Shaping a nanobody against a bacterial DUF1858 domain-containing protein

The nanobody covered a patch of helices and connecting loops on its target, a bacterial DUF1858 domain-containing protein. Methionine, alanine, proline, leucine and tyrosine offered nonpolar surface there, interspersed with polar and charged side chains.

Target sequence: MKELDLNLTLYQLVQSYPEILDIMFRLGFKEIKAPGMLQTAGRYMTIPKGAKLKKIPLEQIIQAFENVGFTVVGGK

Starting nanobody sequence: EVQLVESGGGLVQPGRSLTLSCAASGFTISGAWMGWYRQAPGKQRELVAAIGKGVTDYADSVKGRFTISRDNAKNSIYLQMNSLRPEDTALYYCAAFSFAADRFYWGQGTQVTVSS

Predicted structure:
């Protein structure tokens, strides 16, 4: 079972499930693939923080991950 | 209008040091992702160093020699380049990603030439 823990950083999530990188890119996080971005900002950025900054409803992101087999946990 | 202005490039001998500066105007850097890229003739632009909220990352070829830093009071980032080698010769670009504007900004670049 693939678990998407919203308390983890983007860096941690992508280490566990590399496909998260492409999913986030397609959801509008185009900068996530820029060289160095995941290794720096990704170490302190979380999905809820990113959603707030980009003004994308967190529920939309959660639904997208659930649709591809993730169980979403955590979140603040 | 957002602007990134690099300075501090020049011609130096191998083994010497340079400090590059990038001053930002039109936005506040204290939440932005910032980075230094370089492009040598005939090569692709490559990341040299990046910084977000005190977390840094470096290209393997510059680790231990280069240090990126941020000074929020001067709205600027810096690249301290020590033990310079001819292979460091390139046009160095400052870059910023603004999460608020959801876009990248680039400077025009400053030339660093390391030669005897």
């Amino acid at each position: 079972m693939k678990e998407l823990d919203l308390n983890l950083t983007l860096y941690q999530l992508v280490q566990s499930y590399p496909e998260i990188l492409d999913i986030m890119f397609r959801l509008g996080f185009k900068e996530i693939k820029a060289p160095g971005m995941l290794q720096t900002a990704g170490r302190y950025m979380t999905i809820p923080k990113g959603a707030k900054l980009k003004k994308i409803p967190l529920e939309q992101i959660i639904q997208a991950f659930e649709n591809v087999g993730f169980t979403v946990v955590g979140g603040k | 209008e957002v602007q990134l202005v690099e300075s501090g490039g020049g011609l130096v001998q191998p083994g010497r040091s340079l400090t590059l500066s990038c001053a930002a105007s039109g936005f506040t850097i204290s939440g932005a992702w910032m980075g230094w890229y370089r492009q040598a003739p005939g090569k692709q632009r490559e990341l040299v160093a990046a910084i977000g909220k005190g977390v840094t990352d470096y290209a393997d070829s510059v680790k231990g020699r280069f240090t990126i830093s941020r000074d929020n009071a001067k709205n600027s980032i810096y690249l301290q380049m020590n033990s310079l080698r001819p292979e460091d010769t390139a046009l160095y670009y400052c870059a910023a990603f603004s999460f608020a504007a959801d876009r990248f900004y680039w400077g025009q670049g400053t030339q660093v030439t390391v030669s005897s």

All structures and binding effects described here were computed, and none was measured. Residues are numbered sequentially along each chain, without an antibody numbering scheme. Each trial made one substitution in the parent, meaning the best design up to that point.

1. F104->W enlarged a binder CDR3 ring that lay against target E31, A34 and M37. The substitution was expected to hurt binding, so the parent was kept. The variant could not be placed reliably on the target, and the larger ring may have been a poor fit.

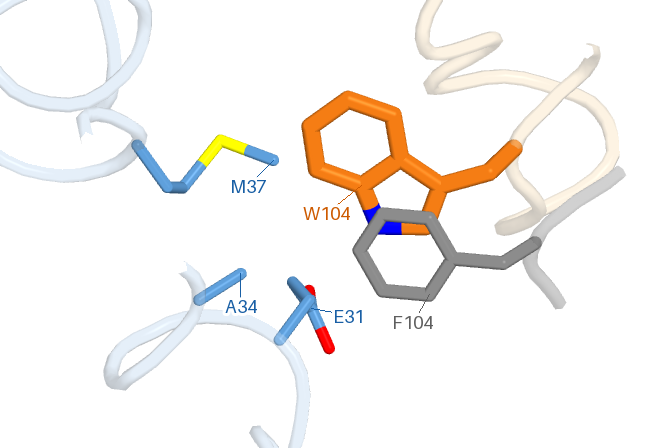
Binder F104->W, with the old side chain in gray, the new one in orange, and target E31, A34 and M37 in blue. These views use one predicted model apiece and draw its polar contacts as dashes; a bond that most other predictions lack is treated as absent in the text.

2. D102->K reversed the charge of a CDR3 residue that formed a salt bridge with target K54 but also sat near the negatively charged target E31. This was expected to hurt greatly and was dropped. No dependable binding arrangement emerged. Turning the attraction to K54 into repulsion probably outweighed any relief near E31.

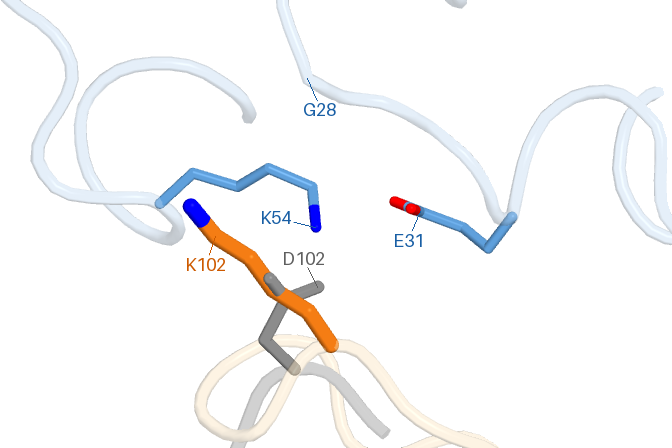
Binder D102->K, laid onto the parent's pose, with target G28, E31 and K54.

3. In CDR1, W33->Y replaced a tryptophan that rested on target M37 and hydrogen-bonded to target T40. Tyrosine was expected to hurt badly, and tryptophan stayed. The variant's position was uncertain, but one possibility is that the hydroxyl at the ring's tip was poorly accommodated near the methionine.

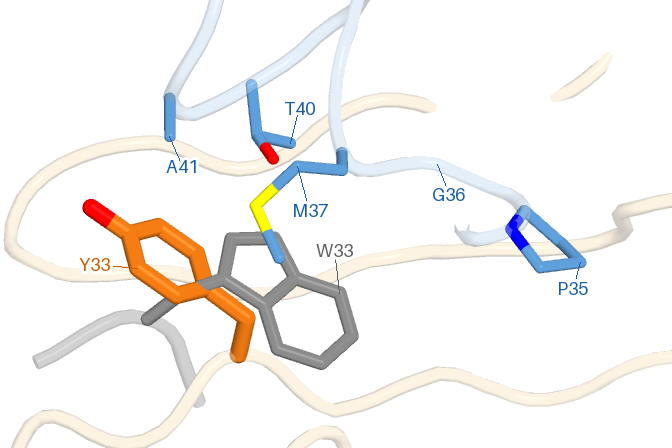
Binder W33->Y beside target G36, M37 and T40.

4. D57->L put a hydrophobic side chain in CDR2, where aspartate had touched target Q39. Expected to hurt severely, it was discarded. The model gave no trustworthy contacts, although a polar residue plausibly suited the neighboring glutamine and surrounding water better.

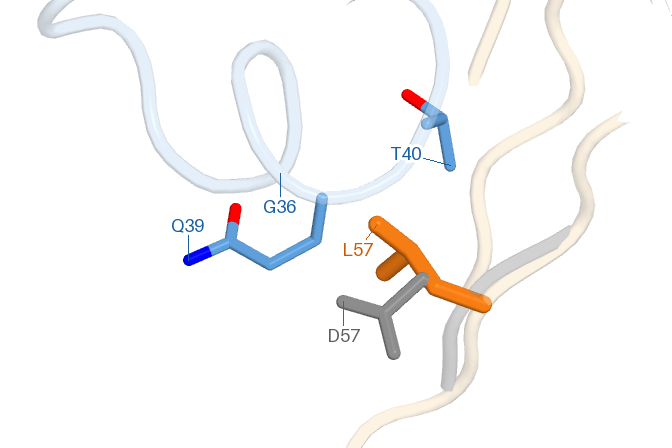
Binder D57->L, overlaid on the parent's pose, with target G36, Q39 and T40.

5. G52->F added a ring at a CDR2 glycine that only grazed target T40 and Y44. The substitution was expected to help, and the variant became the parent. F52 packed against target T40, A41 and Y44, while binder W33 gained contact with target G36. The ring probably filled vacant space and buried nonpolar surface.

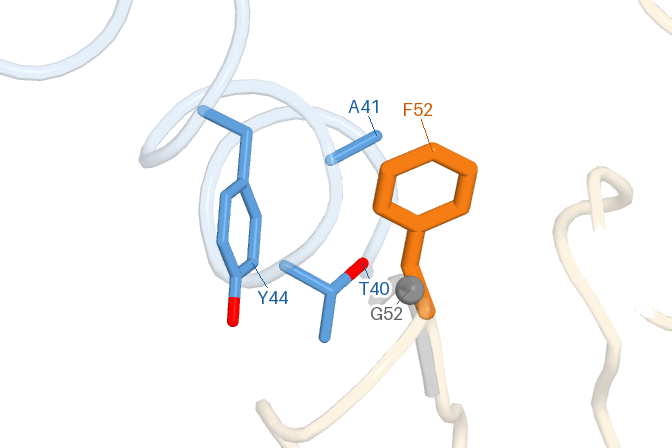
Binder G52->F with target T40, A41 and Y44.

6. W33->G removed the binder side chain that now touched target G36 and M37 and hydrogen-bonded to T40. Its loss was expected to hurt greatly, and the parent stood. No convincing complex was predicted, presumably because glycine left a hollow over M37 and loosened the loop.

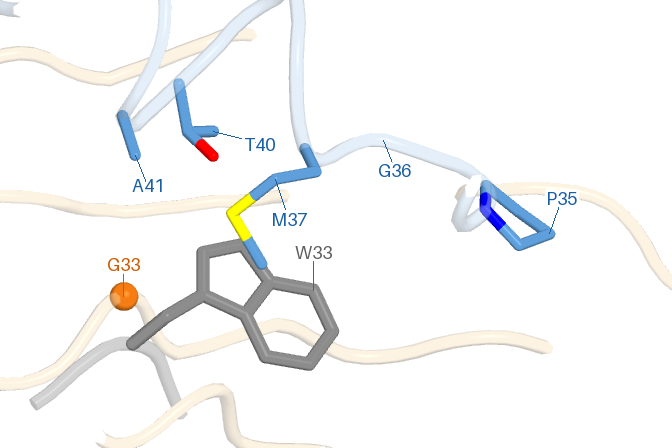
Binder W33->G near target G36, M37 and T40.

7. F104->T placed a small polar residue where the CDR3 ring met target E31, A34 and M37. It was expected to hurt and was not retained. Threonine made no consistent target contact, and packing was also lost between binder W33 and target G36 and between binder D102 and target K54. With tryptophan also disfavored, phenylalanine seemed a suitable size here.

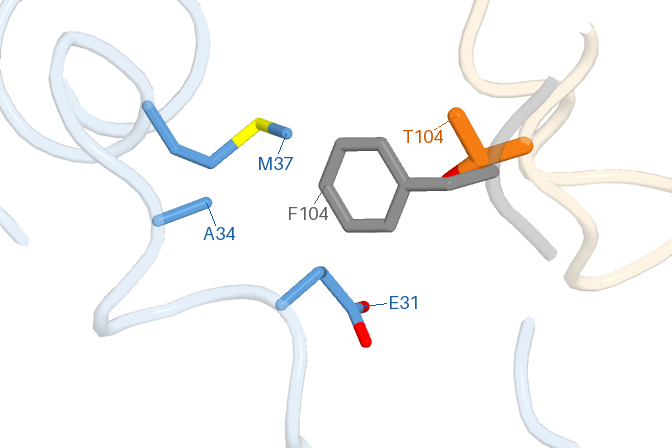
Binder F104->T with target E31, A34 and M37.

8. I51->P altered a CDR2 residue that had no persistent contact with the target. Proline was expected to hurt severely, so isoleucine remained. The variant had no reliable placement. Proline restricts the backbone and lacks an amide hydrogen, so it may have distorted the strand leading into binder F52.

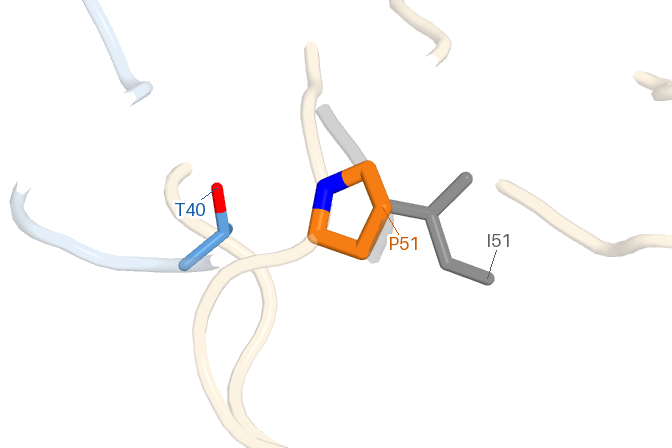
Binder I51->P, laid onto the parent's pose, with target T40.

9. W33->L exchanged the binder ring on target G36 and M37, along with its hydrogen bond to T40, for a branched hydrocarbon. The exchange was expected to hurt and was set aside. Leucine touched only M37. Binder Y37 gained packing on target P35, and binder F99 reached M37 as binder F104 lost it. Leucine apparently replaced only part of the ring's broad surface.

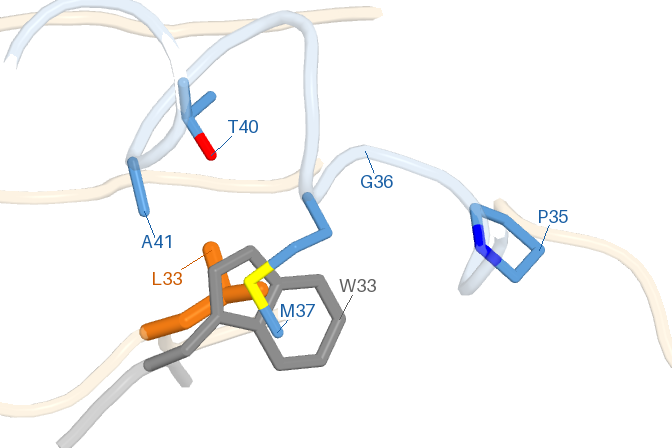
Binder W33->L beside target P35, G36, M37 and T40.

10. V55->A trimmed a CDR2 side chain lying against target T40 and Y44. The smaller residue was expected to help and was carried forward with F52. Alanine retained contact with T40, and the backbone of binder G54 gained a hydrogen bond to Y44, although binder W33 lost target G36. Less bulk may have let the loop settle closer to the tyrosine.

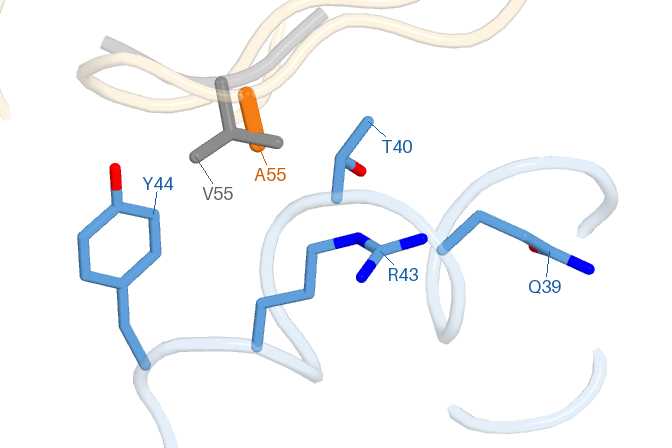
Binder V55->A with target Q39, T40, R43 and Y44.

11. I51->F enlarged a binder residue that now just brushed target T40. This was expected to hurt, leaving the parent unchanged. Phenylalanine also scarcely reached T40, while hydrogen bonds appeared between binder Y37 and the target P35 backbone and between the binder A55 backbone and target Y44. These contacts did not explain the result.

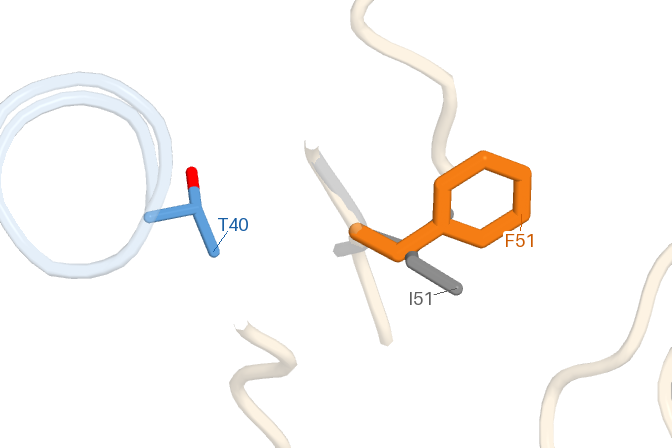
Binder I51->F near target T40.

12. D57->Q replaced the binder aspartate touching target Q39 with a longer, neutral amide. It was expected to make little difference, and aspartate was kept. Glutamine contacted target G36 as well as Q39. Set beside the leucine result, this suggested that polarity mattered more here than negative charge.

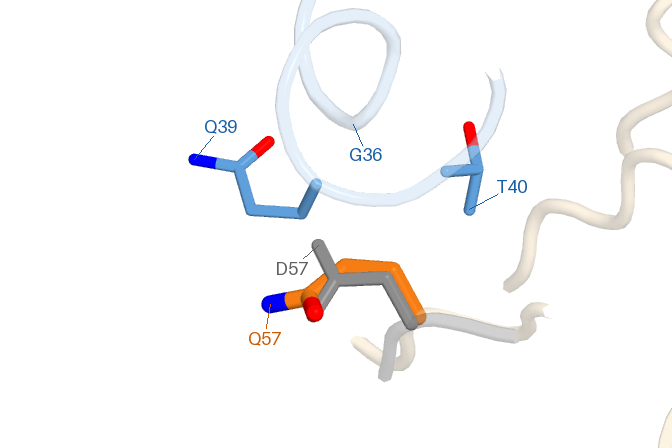
Binder D57->Q with target G36, Q39 and T40.

13. In CDR3, F99->R introduced a positive charge where phenylalanine leaned on target L53. Arginine was expected to hurt greatly and was rejected. It still touched L53, so contact alone did not account for the outcome. Holding a charge against nonpolar surface was a likely cost.

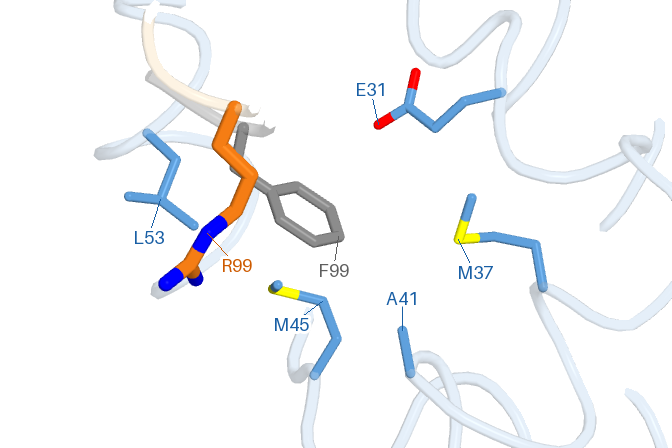
Binder F99->R among target M37, A41, M45 and L53.

14. F99->H swapped the same binder ring on target L53 for a smaller, more polar one. This too was expected to hurt badly, and phenylalanine stayed. Histidine likewise kept the L53 contact, which suggested that the site favored hydrophobic character and that a ring alone was insufficient.

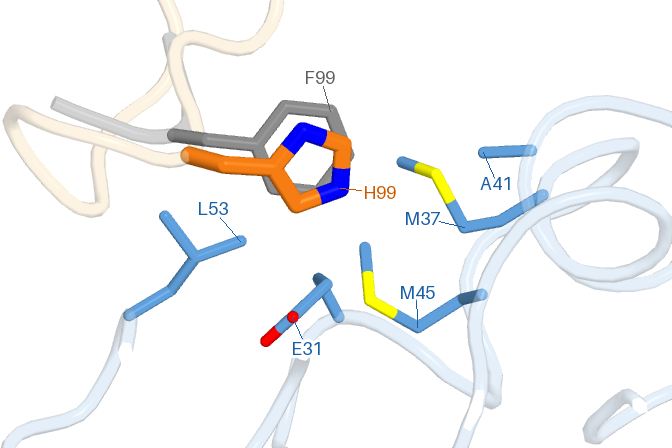
Binder F99->H among target M37, A41, M45 and L53.

15. W33->F put a smaller ring with no polar group where binder tryptophan touched target M37 and hydrogen-bonded to T40. Phenylalanine was expected to help and entered the parent. It covered target G36 and M37, while binder Y37 gained a hydrogen bond to the target P35 backbone and binder F99 reached target A41. The bond to T40 thus appeared dispensable, and the contrast with tyrosine pointed to its hydroxyl as a liability, although that trial had a different parent.

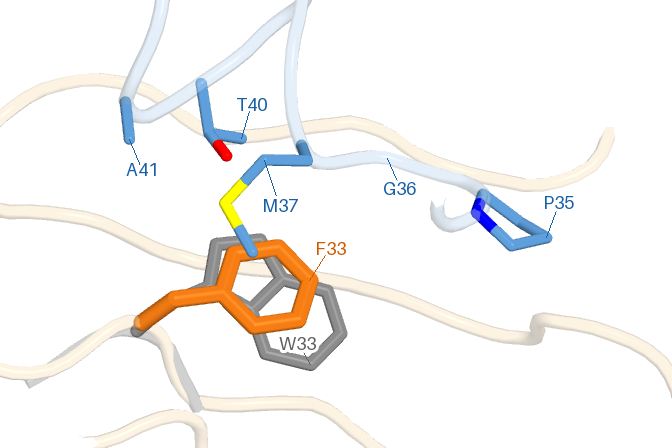
Binder W33->F with target P35, G36, M37, T40 and A41.

16. G54->V added a branched side chain to the CDR2 glycine whose backbone hydrogen-bonded to target Y44. Binding was expected to stay about the same, and glycine was retained. Valine lost the bond and only skimmed Y44, suggesting that this bond was not essential and might not explain the benefit of V55->A.

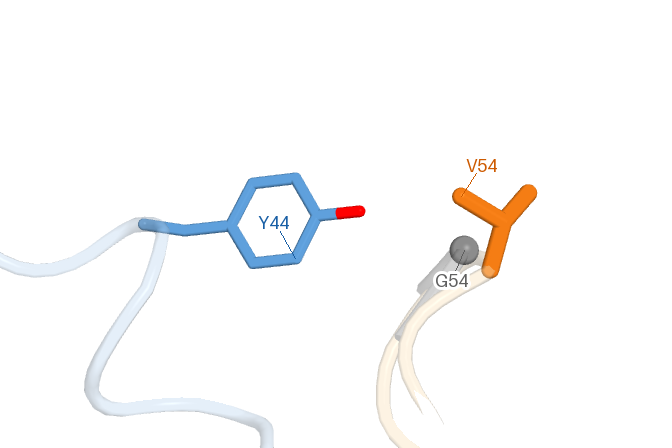
Binder G54->V beside target Y44.

17. F33->L replaced the binder ring covering target G36 and M37 with a nonaromatic side chain. The substitution was expected to hurt and was not adopted. Leucine kept only M37, and binder Y37 lost its bond to target P35. New contacts from binder D57 to target G36 and from binder F99 to M37 apparently did not compensate. A flat ring again seemed the better fit.

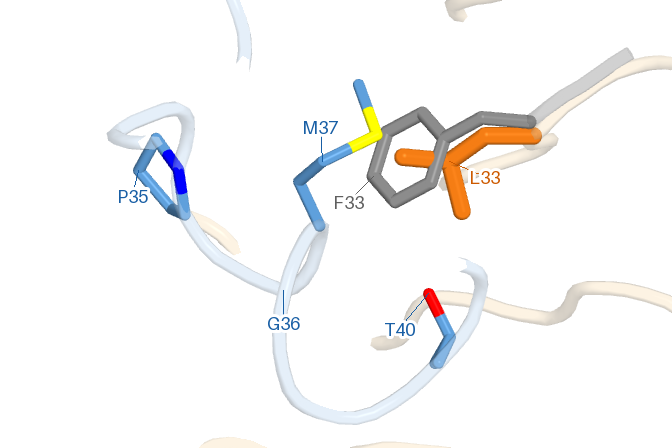
Binder F33->L with target P35, G36, M37 and T40.

The best design overall carried W33->F/G52->F/V55->A. It was predicted to bind far better than the starting nanobody, and its interface was modelled with confidence.

Final nanobody sequence: EVQLVESGGGLVQPGRSLTLSCAASGFTISGAFMGWYRQAPGKQRELVAAIFKGATDYADSVKGRFTISRDNAKNSIYLQMNSLRPEDTALYYCAAFSFAADRFYWGQGTQVTVSS

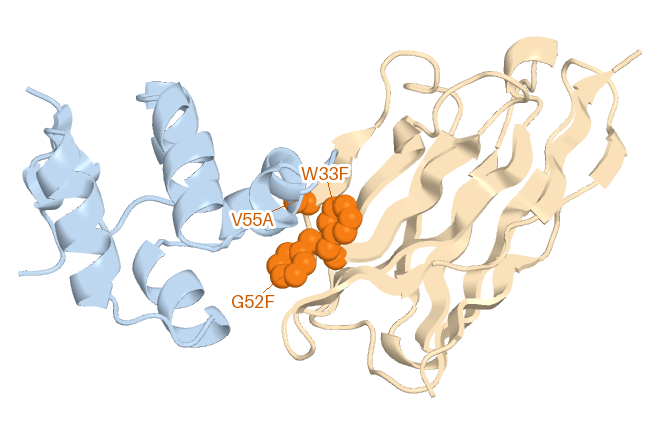
The final complex, with the target in pale blue, the binder in pale orange, and side chains that differ from the start as orange spheres.

For this target, the predictions favored nonpolar rings on the binder: F33 over target G36 and M37, F52 against T40, A41 and Y44, F99 against A41, M45 and L53, and F104 on A34. Around these they favored a small residue at binder position 55, a polar one at 57 beside target Q39, and aspartate at 102 paired with target K54. Binder Y37, L47, K53 and F97 also contacted the target but were never varied.

The choices to avoid in the binder, by these predictions, were tyrosine, glycine or leucine at 33, charged or polar side chains at 99, lysine at 102, leucine at 57, and tryptophan or threonine at 104. Isoleucine at 51 was also best left in place, despite its minimal contact with the target.